The target is a phage tail assembly protein from Listeria.

Target sequence: MEIRLMKENEKQGVLYKKNKTTMFDAMVGMEYNIRQVERFAGKDEMELTNTYEGIMLQMEGTKDAAKFLVTAFDNQFSVDDVLKGITREDFAGVVNGVLFEVMGGNTDETKKEQK

Starting antibody Fv, numbered sequentially along each chain: VH: QVQLVQSGAEVKKPGASVKVSCKASGYTSTNNYINWVRQAPRQGLEWMGMINPGSGEKRYAQKFKDRVTMTRDTSTSTVYMELSSLRSEDTAVYYCARAFISANLLLSDYWGQGTLVTVSS VL: DIVMTQTPLSLSVTPGQPASISCRSSESLLSLILSLNIYWYLHKPGQPPQLLIYLLSRRASGVPDRFSGSGSGTDFTLKISRVEAEDVGVYYCMQYFLFTYTFGGGTKVEIK

Folding the sequences together gives this model.
């Protein structure tokens, strides 16, 4: 799996790689998912988007997503590198893509090739 | 209240294309994803794909990836699903569903009324 | 890929009696990790699908407390403590992961 982070002095950004994901990475993904469930479950959309407390929860969730990326990539970069290095528009997609991979996400393609 | 209004029923011939619209009423947040789900007669619910109308991010189910196109018009709060090379087995009710997502969690959704597409010779 | 298998295919229930619907995931490891991402829908004739249970066990807004969801690992259950006439329809389990809805095959619930 790969992630590209925009960096000062790097017009093309910096590409980080991790070639193997392990059971440890799957557990990191699971723990992250559990923390987000605890953070957001039981709250409706108006509460999360239109209150000070809801906005603070979403900020906390964003920082936790960045920490998840750092851990999944073996601390090759910092939380600050993530938050500065991914556009707002792309952030959810990048996090979800990495979560998909650490939790076994390419199984469809590997299943079709296995006999 | 969020409401989704879909375009009307369509009758198509095999080999044609159909484009179904889904208009959201009111404003939406960036945490909203429009999913397309269909149900053929005597079949279960089948997810076809999704689009984020804010970012344009898309994901298609593997079964449909070669025939489906999802697009958006942000000025009208409308998303579209186009299915090409229609076959008789594509006869189904097509639903759009707006998912409210925080941190990759589906917290609630709202469904459109459905659009019947009939494919017959 | 995860396949969600529901049992039974149909269920005929006397009004006021309990009902139980089972859903099983095909992938033990991935489903163990994703067991909180389980959802239940009711699809009544002539209406769009309605979310009943989200995040394994939480009732969606407006859903009566006679509906409950539970489970762990690969095995999940929807229970209706007292079936009412308005509960007729097809029930679907669904696992949500990475923008993807993976529906079970459905369980038809009828009165009688």
């Amino acid at each position: 799996m790969e992630i590209r982070l925009m960096k000062e002095n790097e017009k093309q950004g910096v590409l980080y790689k991790k070639n193997k994901t392990t059971m440890f990475d799957a557990m990191v993904g699971m723990e992250y998912n559990i923390r987000q469930v605890e953070r957001f479950a039981g709250k409706d959309e108006m509460e999360l988007t239109n209150t000070y407390e809801g906005i603070m929860l979403q900020m906390e969730g964003t920082k936790d997503a960045a920490k998840f990326l750092v851990t999944a990539f073996d601390n090759q970069f910092s939380v600050d590198d993530v938050l500065k290095g991914i556009t707002r528009e792309d952030f959810a997609g990048v996090v979800n893509g990495v979560l998909f991979e650490v939790m076994g996400g390419n199984t469809d393609e590997t299943k079709k090739e296995q006999k | 209240q969020v409401q989704l209004v879909q375009s009307g029923a369509e009758v198509k011939k095999p080999g044609a294309s159909v484009k179904v619209s889904c208009k959201a009423s009111g404003y939406t947040s960036t945490n909203n994803y429009i999913n397309w789900v269909r149900q053929a007669p005597r079949q279960g619910l089948e997810w076809m794909g999704m689009i984020n109308p804010g970012s344009g991010e898309k994901r298609y189910a593997q079964k449909f990836k070669d025939r489906v196109t999802m697009t958006r018009d942000t000025s009208t709060s409308t998303v579209y699903m186009e299915l090409s090379s229609l076959r008789s087995e594509d006869t189904a009710v097509y639903y759009c569903a707006r998912a409210f997502i925080s941190a990759n969690l589906l917290l609630s959704d709202y469904w459109g009324q459905g659009t019947l597409v009939t494919v017959s010779s | 890929d995860i396949v969600m298998t529901q049992t039974p295919l149909s269920l005929s229930v006397t009004p006021g009696q309990p009902a139980s619907i089972s859903c099983r995931s095909s992938e033990s490891l991935l489903s163990l990790i994703l067991s909180l991402n389980i959802y239940w829908y009711l699809h009544k004739p002539g209406q769009p699908p309605q979310l009943l249970i989200y995040l394994l066990s939480r009732r969606a807004s407006g859903v009566p407390d006679r509906f409950s969801g539970s489970g762990s690992g690969t095995d999940f259950t929807l229970k209706i403590s007292r079936v009412e006439a308005e509960d007729v329809g097809v029930y679907y389990c669904m696992q949500y992961f990475l923008f993807t809805y993976t529906f079970g095959g459905g369980t038809k619930v009828e009165i009688k």

All structures and effects reported here come from scoring predicted complexes, and none is measured.

## Step 1: heavy N104S

Heavy N104, in CDR-H3, rests against target N96, and its replacement with serine trades an amide for a shorter hydroxyl side chain. The variant comes out behind the starting design in the prediction. The serine only grazes target A92, V95 and N96, which suggests that it is too short to maintain the contact. The starting design remains the baseline.

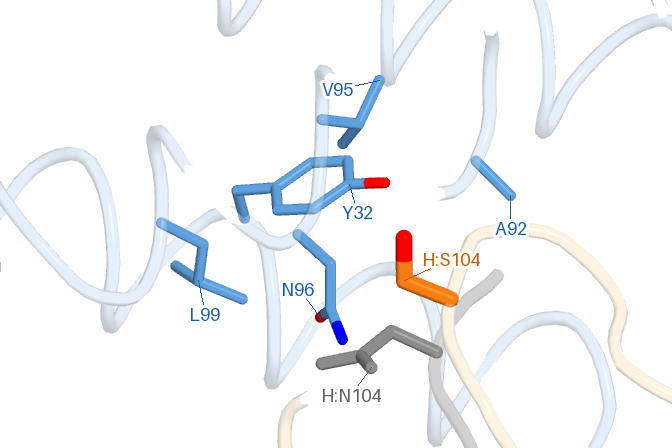
Heavy N104S near target A92, V95 and N96, with the old side chain in gray, the new one in orange and target residues in blue. The close-ups each come from a single predicted structure, whose polar contacts are dashed; some don't hold up in repeat predictions, and the text doesn't count them.

## Step 2: heavy N104G

Glycine at the same position removes the side chain that meets target N96 altogether. Computed binding goes down, and the baseline stands. Little contact with target N96 survives, and a new one between heavy S55 and target E89 does not compensate. Together with serine, this points to a need for the reach or the amide of asparagine.

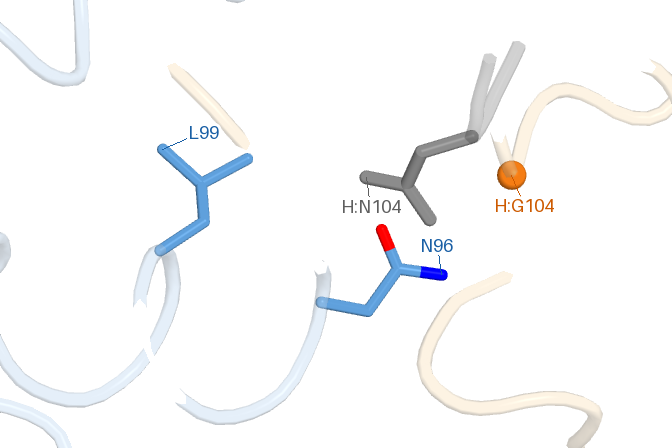
Heavy N104G beside target N96 and L99.

## Step 3: heavy F100Y

Heavy F100, in CDR-H3, lies against target E45, L48 and T49, and tyrosine adds a hydroxyl to the tip of its ring. Predicted affinity falls sharply, so phenylalanine stays. The tyrosine still touches target E45 and T49 and forms a hydrogen bond to Q58, but it leaves L48, while heavy S102 loses target F40. Accommodating the hydroxyl probably costs more in hydrophobic packing than the new bond returns.

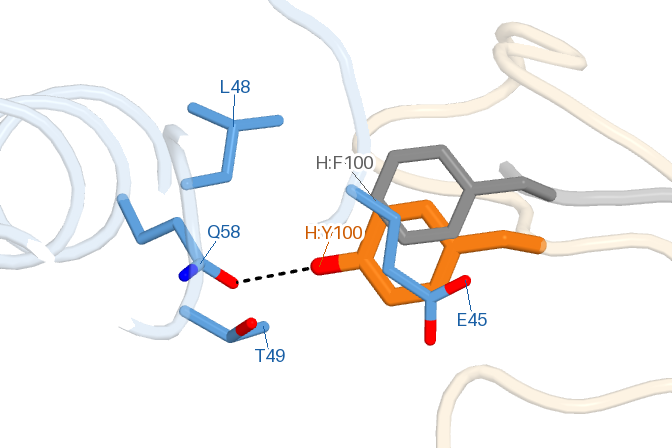
Heavy F100Y among target E45, L48, T49 and Q58.

## Step 4: light L34V

In CDR-L1, light L34 contacts target M103, and valine offers a shorter, still hydrophobic side chain. The calculation rates the two designs about equally, and the baseline is kept. Valine has no consistent contact with the target, and light L30 also parts from target M103. These two contacts appear to contribute little, perhaps because light I33 still covers the methionine.

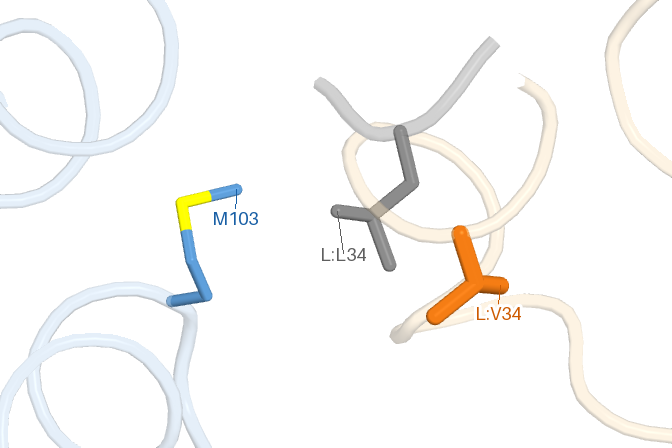
Light L34V next to target M103.

## Step 5: heavy S102G

Heavy S102 sits in CDR-H3 against the ring of target F40, and this replacement deletes its side chain. By the score, the variant is far inferior, and it is dropped. Glycine scarcely reaches target F40, and the antibody shifts on the target, bringing heavy Y27 to target E45 and taking light R58 off target A41. Lost packing and a more flexible loop may both contribute.

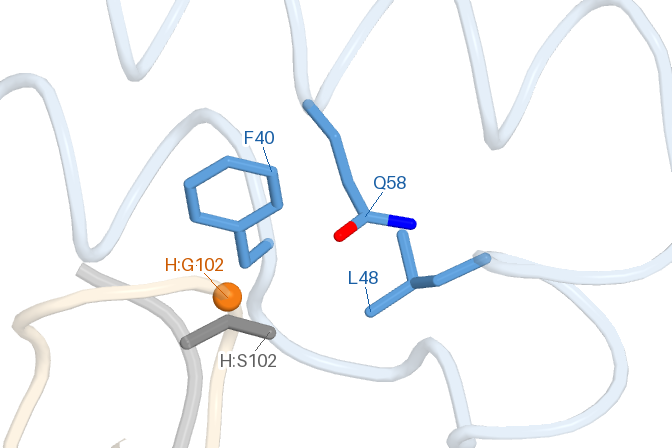
Heavy S102G with target F40, L48 and Q58.

## Step 6: light Y54W/L55D

Light Y54, a framework residue, forms a hydrogen bond to the backbone of target G42, while light L55 in CDR-L2 touches target V37 and A41. Their joint replacement with tryptophan and aspartate is strongly disfavored by the calculation, and neither is retained.

The tryptophan lies against target F40 and A41 without the backbone bond, and the aspartate keeps only target V37. Among other changes, heavy A103 loses target F40 and heavy N104 gains a hydrogen bond to target N33. A charge beside nonpolar residues and the missing backbone bond are both plausible costs, but this step cannot separate them.

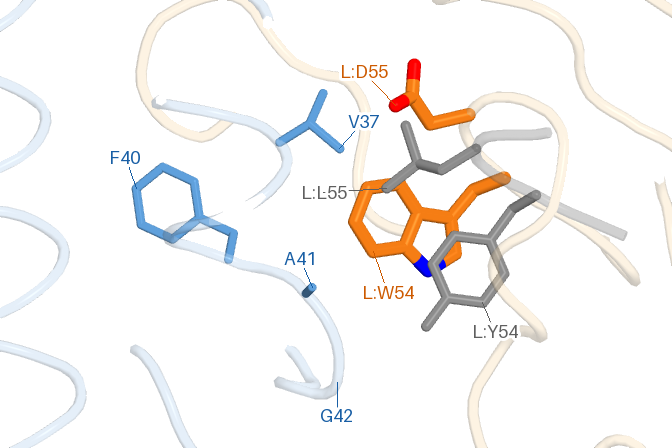
Light Y54W/L55D alongside target V37, F40, A41 and G42.

## Step 7: heavy Y33W

Heavy Y33 in CDR-H1 has no persistent contact with the target, and tryptophan enlarges its ring system. Predicted affinity falls, leaving the baseline unchanged. The tryptophan likewise finds no lasting partner, and heavy S102 comes away from target F40. An indirect effect on CDR-H3 is possible, but direct contacts do not explain the result.

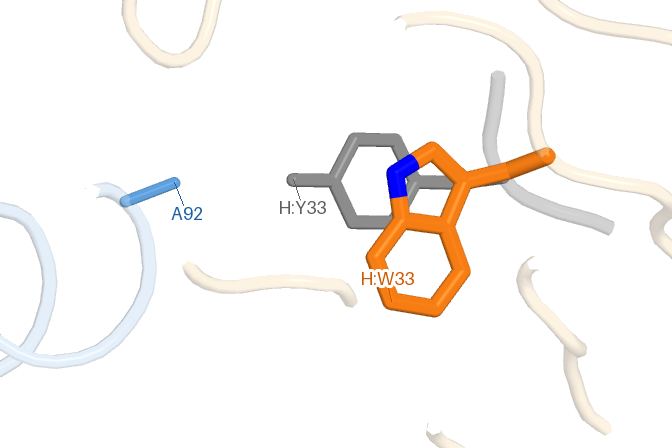
Heavy Y33W shown with target A92.

## Step 8: heavy A103F

Heavy A103, in CDR-H3, touches target Q36 and F40, and phenylalanine extends its methyl group with an aromatic ring. Computed binding goes up, and the variant becomes the baseline.

The ring keeps target F40 and, in place of Q36, reaches G61, T62, A65 and F91, while the residue's backbone forms a hydrogen bond to target N96. Next door, heavy N104 exchanges its contact with target N96 for a hydrogen bond to target N33. The likely explanation is that phenylalanine fills a largely nonpolar recess between helices that alanine leaves empty.

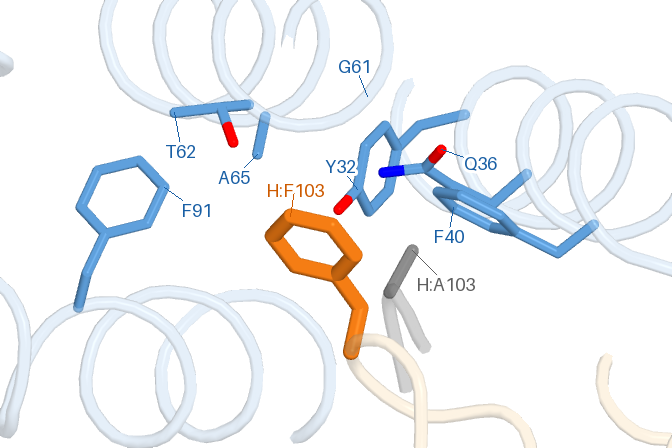
Heavy A103F amid target Q36, F40, G61, T62, A65 and F91.

## Step 9: light N37Q

Light N37 in CDR-L1 forms a hydrogen bond to target N33, and glutamine carries the same amide one methylene farther out. Against the new baseline, the replacement comes out behind in the prediction and is discarded. The bond gives way to a marginal contact, and heavy F103 regains target Q36 but loses target F91 and its backbone bond to target N96. The longer side chain seems to misplace the amide and may disturb the seating of CDR-H3.

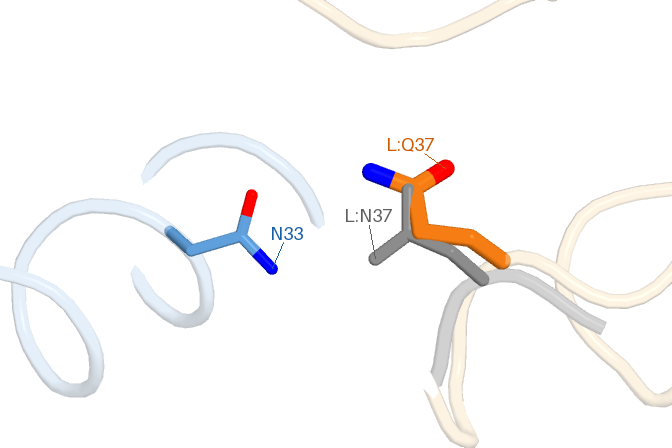
Light N37Q beside target N33.

## Step 10: heavy N104G

Glycine again replaces heavy N104, which in this baseline is hydrogen-bonded to target N33. The calculation disfavors the change, so asparagine is retained. Glycine merely brushes target N96, and heavy F103 undergoes the same exchange of contacts as in step 9. Since asparagine is preferred with either alanine or phenylalanine as its neighbor, it may support the loop's shape as well as touch the target.

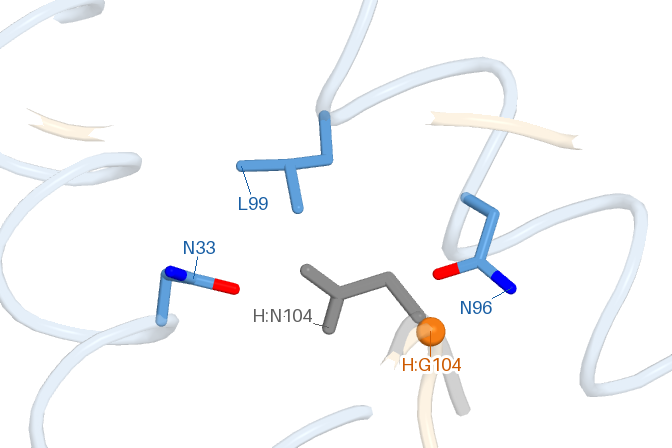
Heavy N104G near target N33, N96 and L99.

## Step 11: light Y54R/L55F

Light Y54 still bonds to the backbone of target G42, and light L55 now contacts only target A41. With arginine and phenylalanine in their places, the design is inferior by the score, and the baseline holds.

Arginine forms hydrogen bonds to the backbone of target A41 and K43, and phenylalanine keeps target A41. The antibody moves, however, and although heavy S108 gains a bond to target E45, heavy F100, S102 and F103 lose target L48, F40 and F91, respectively. The added polar contacts apparently fail to repay the lost packing, though neither replacement can be blamed individually.

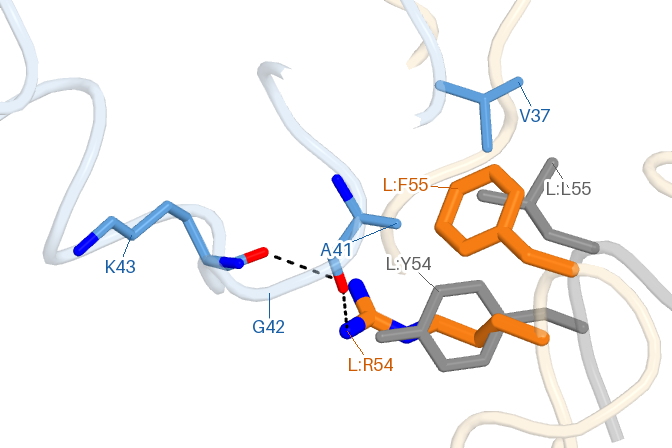
Light Y54R/L55F with target V37, A41, G42 and K43.

## Step 12: heavy S102L

Heavy S102, which touches target F40, is here replaced with the larger, nonpolar leucine. Predicted affinity rises, and heavy S102L joins A103F in the baseline. Leucine spans target F40 and Q58, and heavy F103 adds target Q36 to its contacts. The predicted order of glycine, then serine, then leucine suggests that this position benefits from more side-chain surface against the target's aromatic ring.

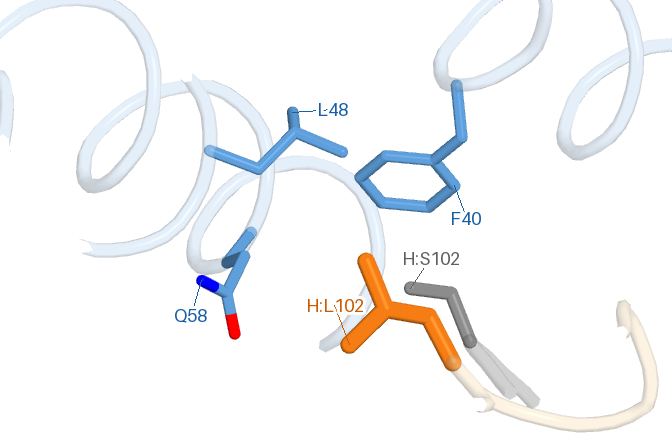
Heavy S102L near target F40, L48 and Q58.

## Step 13: light I33L/F99N

Light I33 in CDR-L1 contacts target M103, whereas light F99 in CDR-L3 has no stable target partner in this baseline. They become leucine and asparagine, respectively. The pair comes out ahead in the prediction, and both are carried forward.

Leucine keeps target M103 and also reaches target N33 and L99, while the asparagine makes no regular contact. Moving the branch point outward may let light L33 fit the helical surface better, but neither replacement is tested alone, so the gain belongs to the pair.

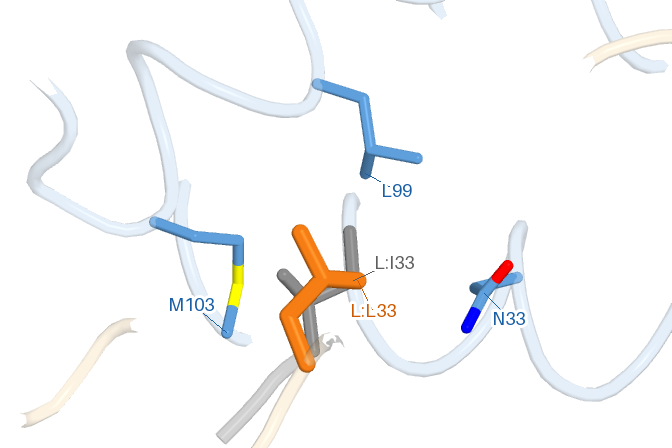
Light I33L among target N33, L99 and M103.

## Step 14: heavy F103S

Heavy F103 now touches target Q36, F40, G61, T62, A65 and F91, with its backbone bonded to target N96. Serine substitutes a small polar group for the ring. Computed binding goes down steeply, and phenylalanine is kept.

Serine forms a hydrogen bond to target Q36 but contacts only that residue and F40. Heavy N104 and light L33 both lose target N33, and heavy L105 loses target F40, losses that new contacts such as heavy L102 with target L48 do not offset. As with alanine, a small side chain presumably leaves the recess unfilled.

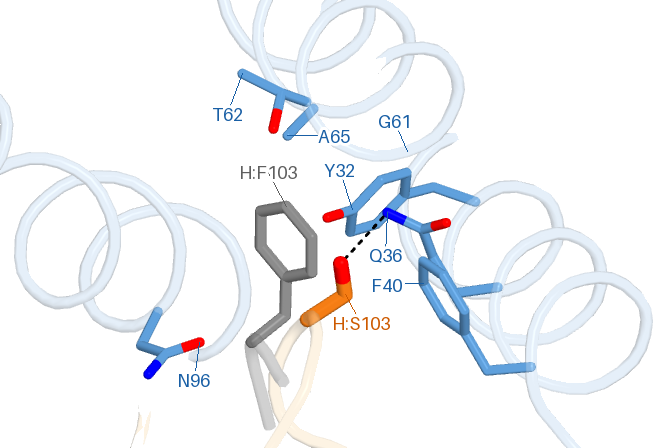
Heavy F103S with target Q36, F40, G61, T62, A65 and N96.

## The resulting design and what the predictions favor

The best design carries heavy S102L/A103F and light I33L/F99N, and it is far superior to the starting design by the score, with a confidently predicted interface.

Final sequence: VH: QVQLVQSGAEVKKPGASVKVSCKASGYTSTNNYINWVRQAPRQGLEWMGMINPGSGEKRYAQKFKDRVTMTRDTSTSTVYMELSSLRSEDTAVYYCARAFILFNLLLSDYWGQGTLVTVSS VL: DIVMTQTPLSLSVTPGQPASISCRSSESLLSLLLSLNIYWYLHKPGQPPQLLIYLLSRRASGVPDRFSGSGSGTDFTLKISRVEAEDVGVYYCMQYFLNTYTFGGGTKVEIK

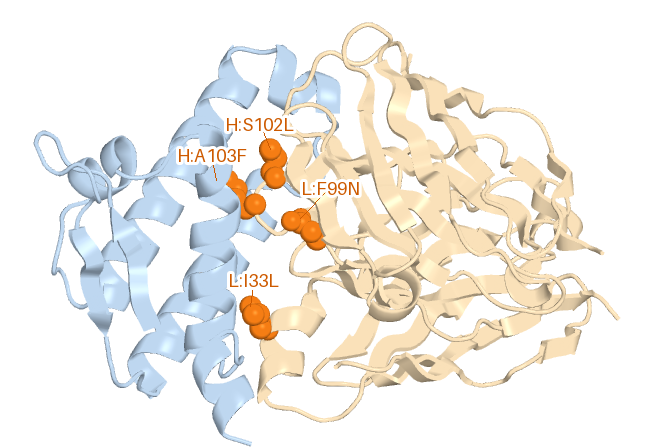
The final complex, with the target in pale blue, the binder in pale orange and the side chains that differ from the start as orange spheres.

The predictions favor a largely hydrophobic CDR-H3 gathered around target F40. They prefer phenylalanine at heavy 103, reaching toward target A65 and F91, leucine at heavy 102, and phenylalanine over tyrosine at heavy 100, beside target L48. Heavy L105 and L107 add to this patch, and heavy R98 forms a salt bridge with target E45, although these three are never varied. On the light chain, L30, L33, F97 and L98 cover the nonpolar stretch of target L99, F100 and M103, with light L33 supported only in combination with light N99. Light 34 tolerates valine.

Around this core, the calculation prefers asparagine at heavy 104 and light 37, both near target N33, although only the heavy residue's hydrogen bond appears in the final interface. It also prefers light Y54 and L55, at the target loop containing A41 and G42, to either alternative pair. The predictions argue against shrinking heavy 102 to 104, enlarging heavy Y33 or light N37, and accepting a new hydrogen bond at the expense of CDR-H3 packing.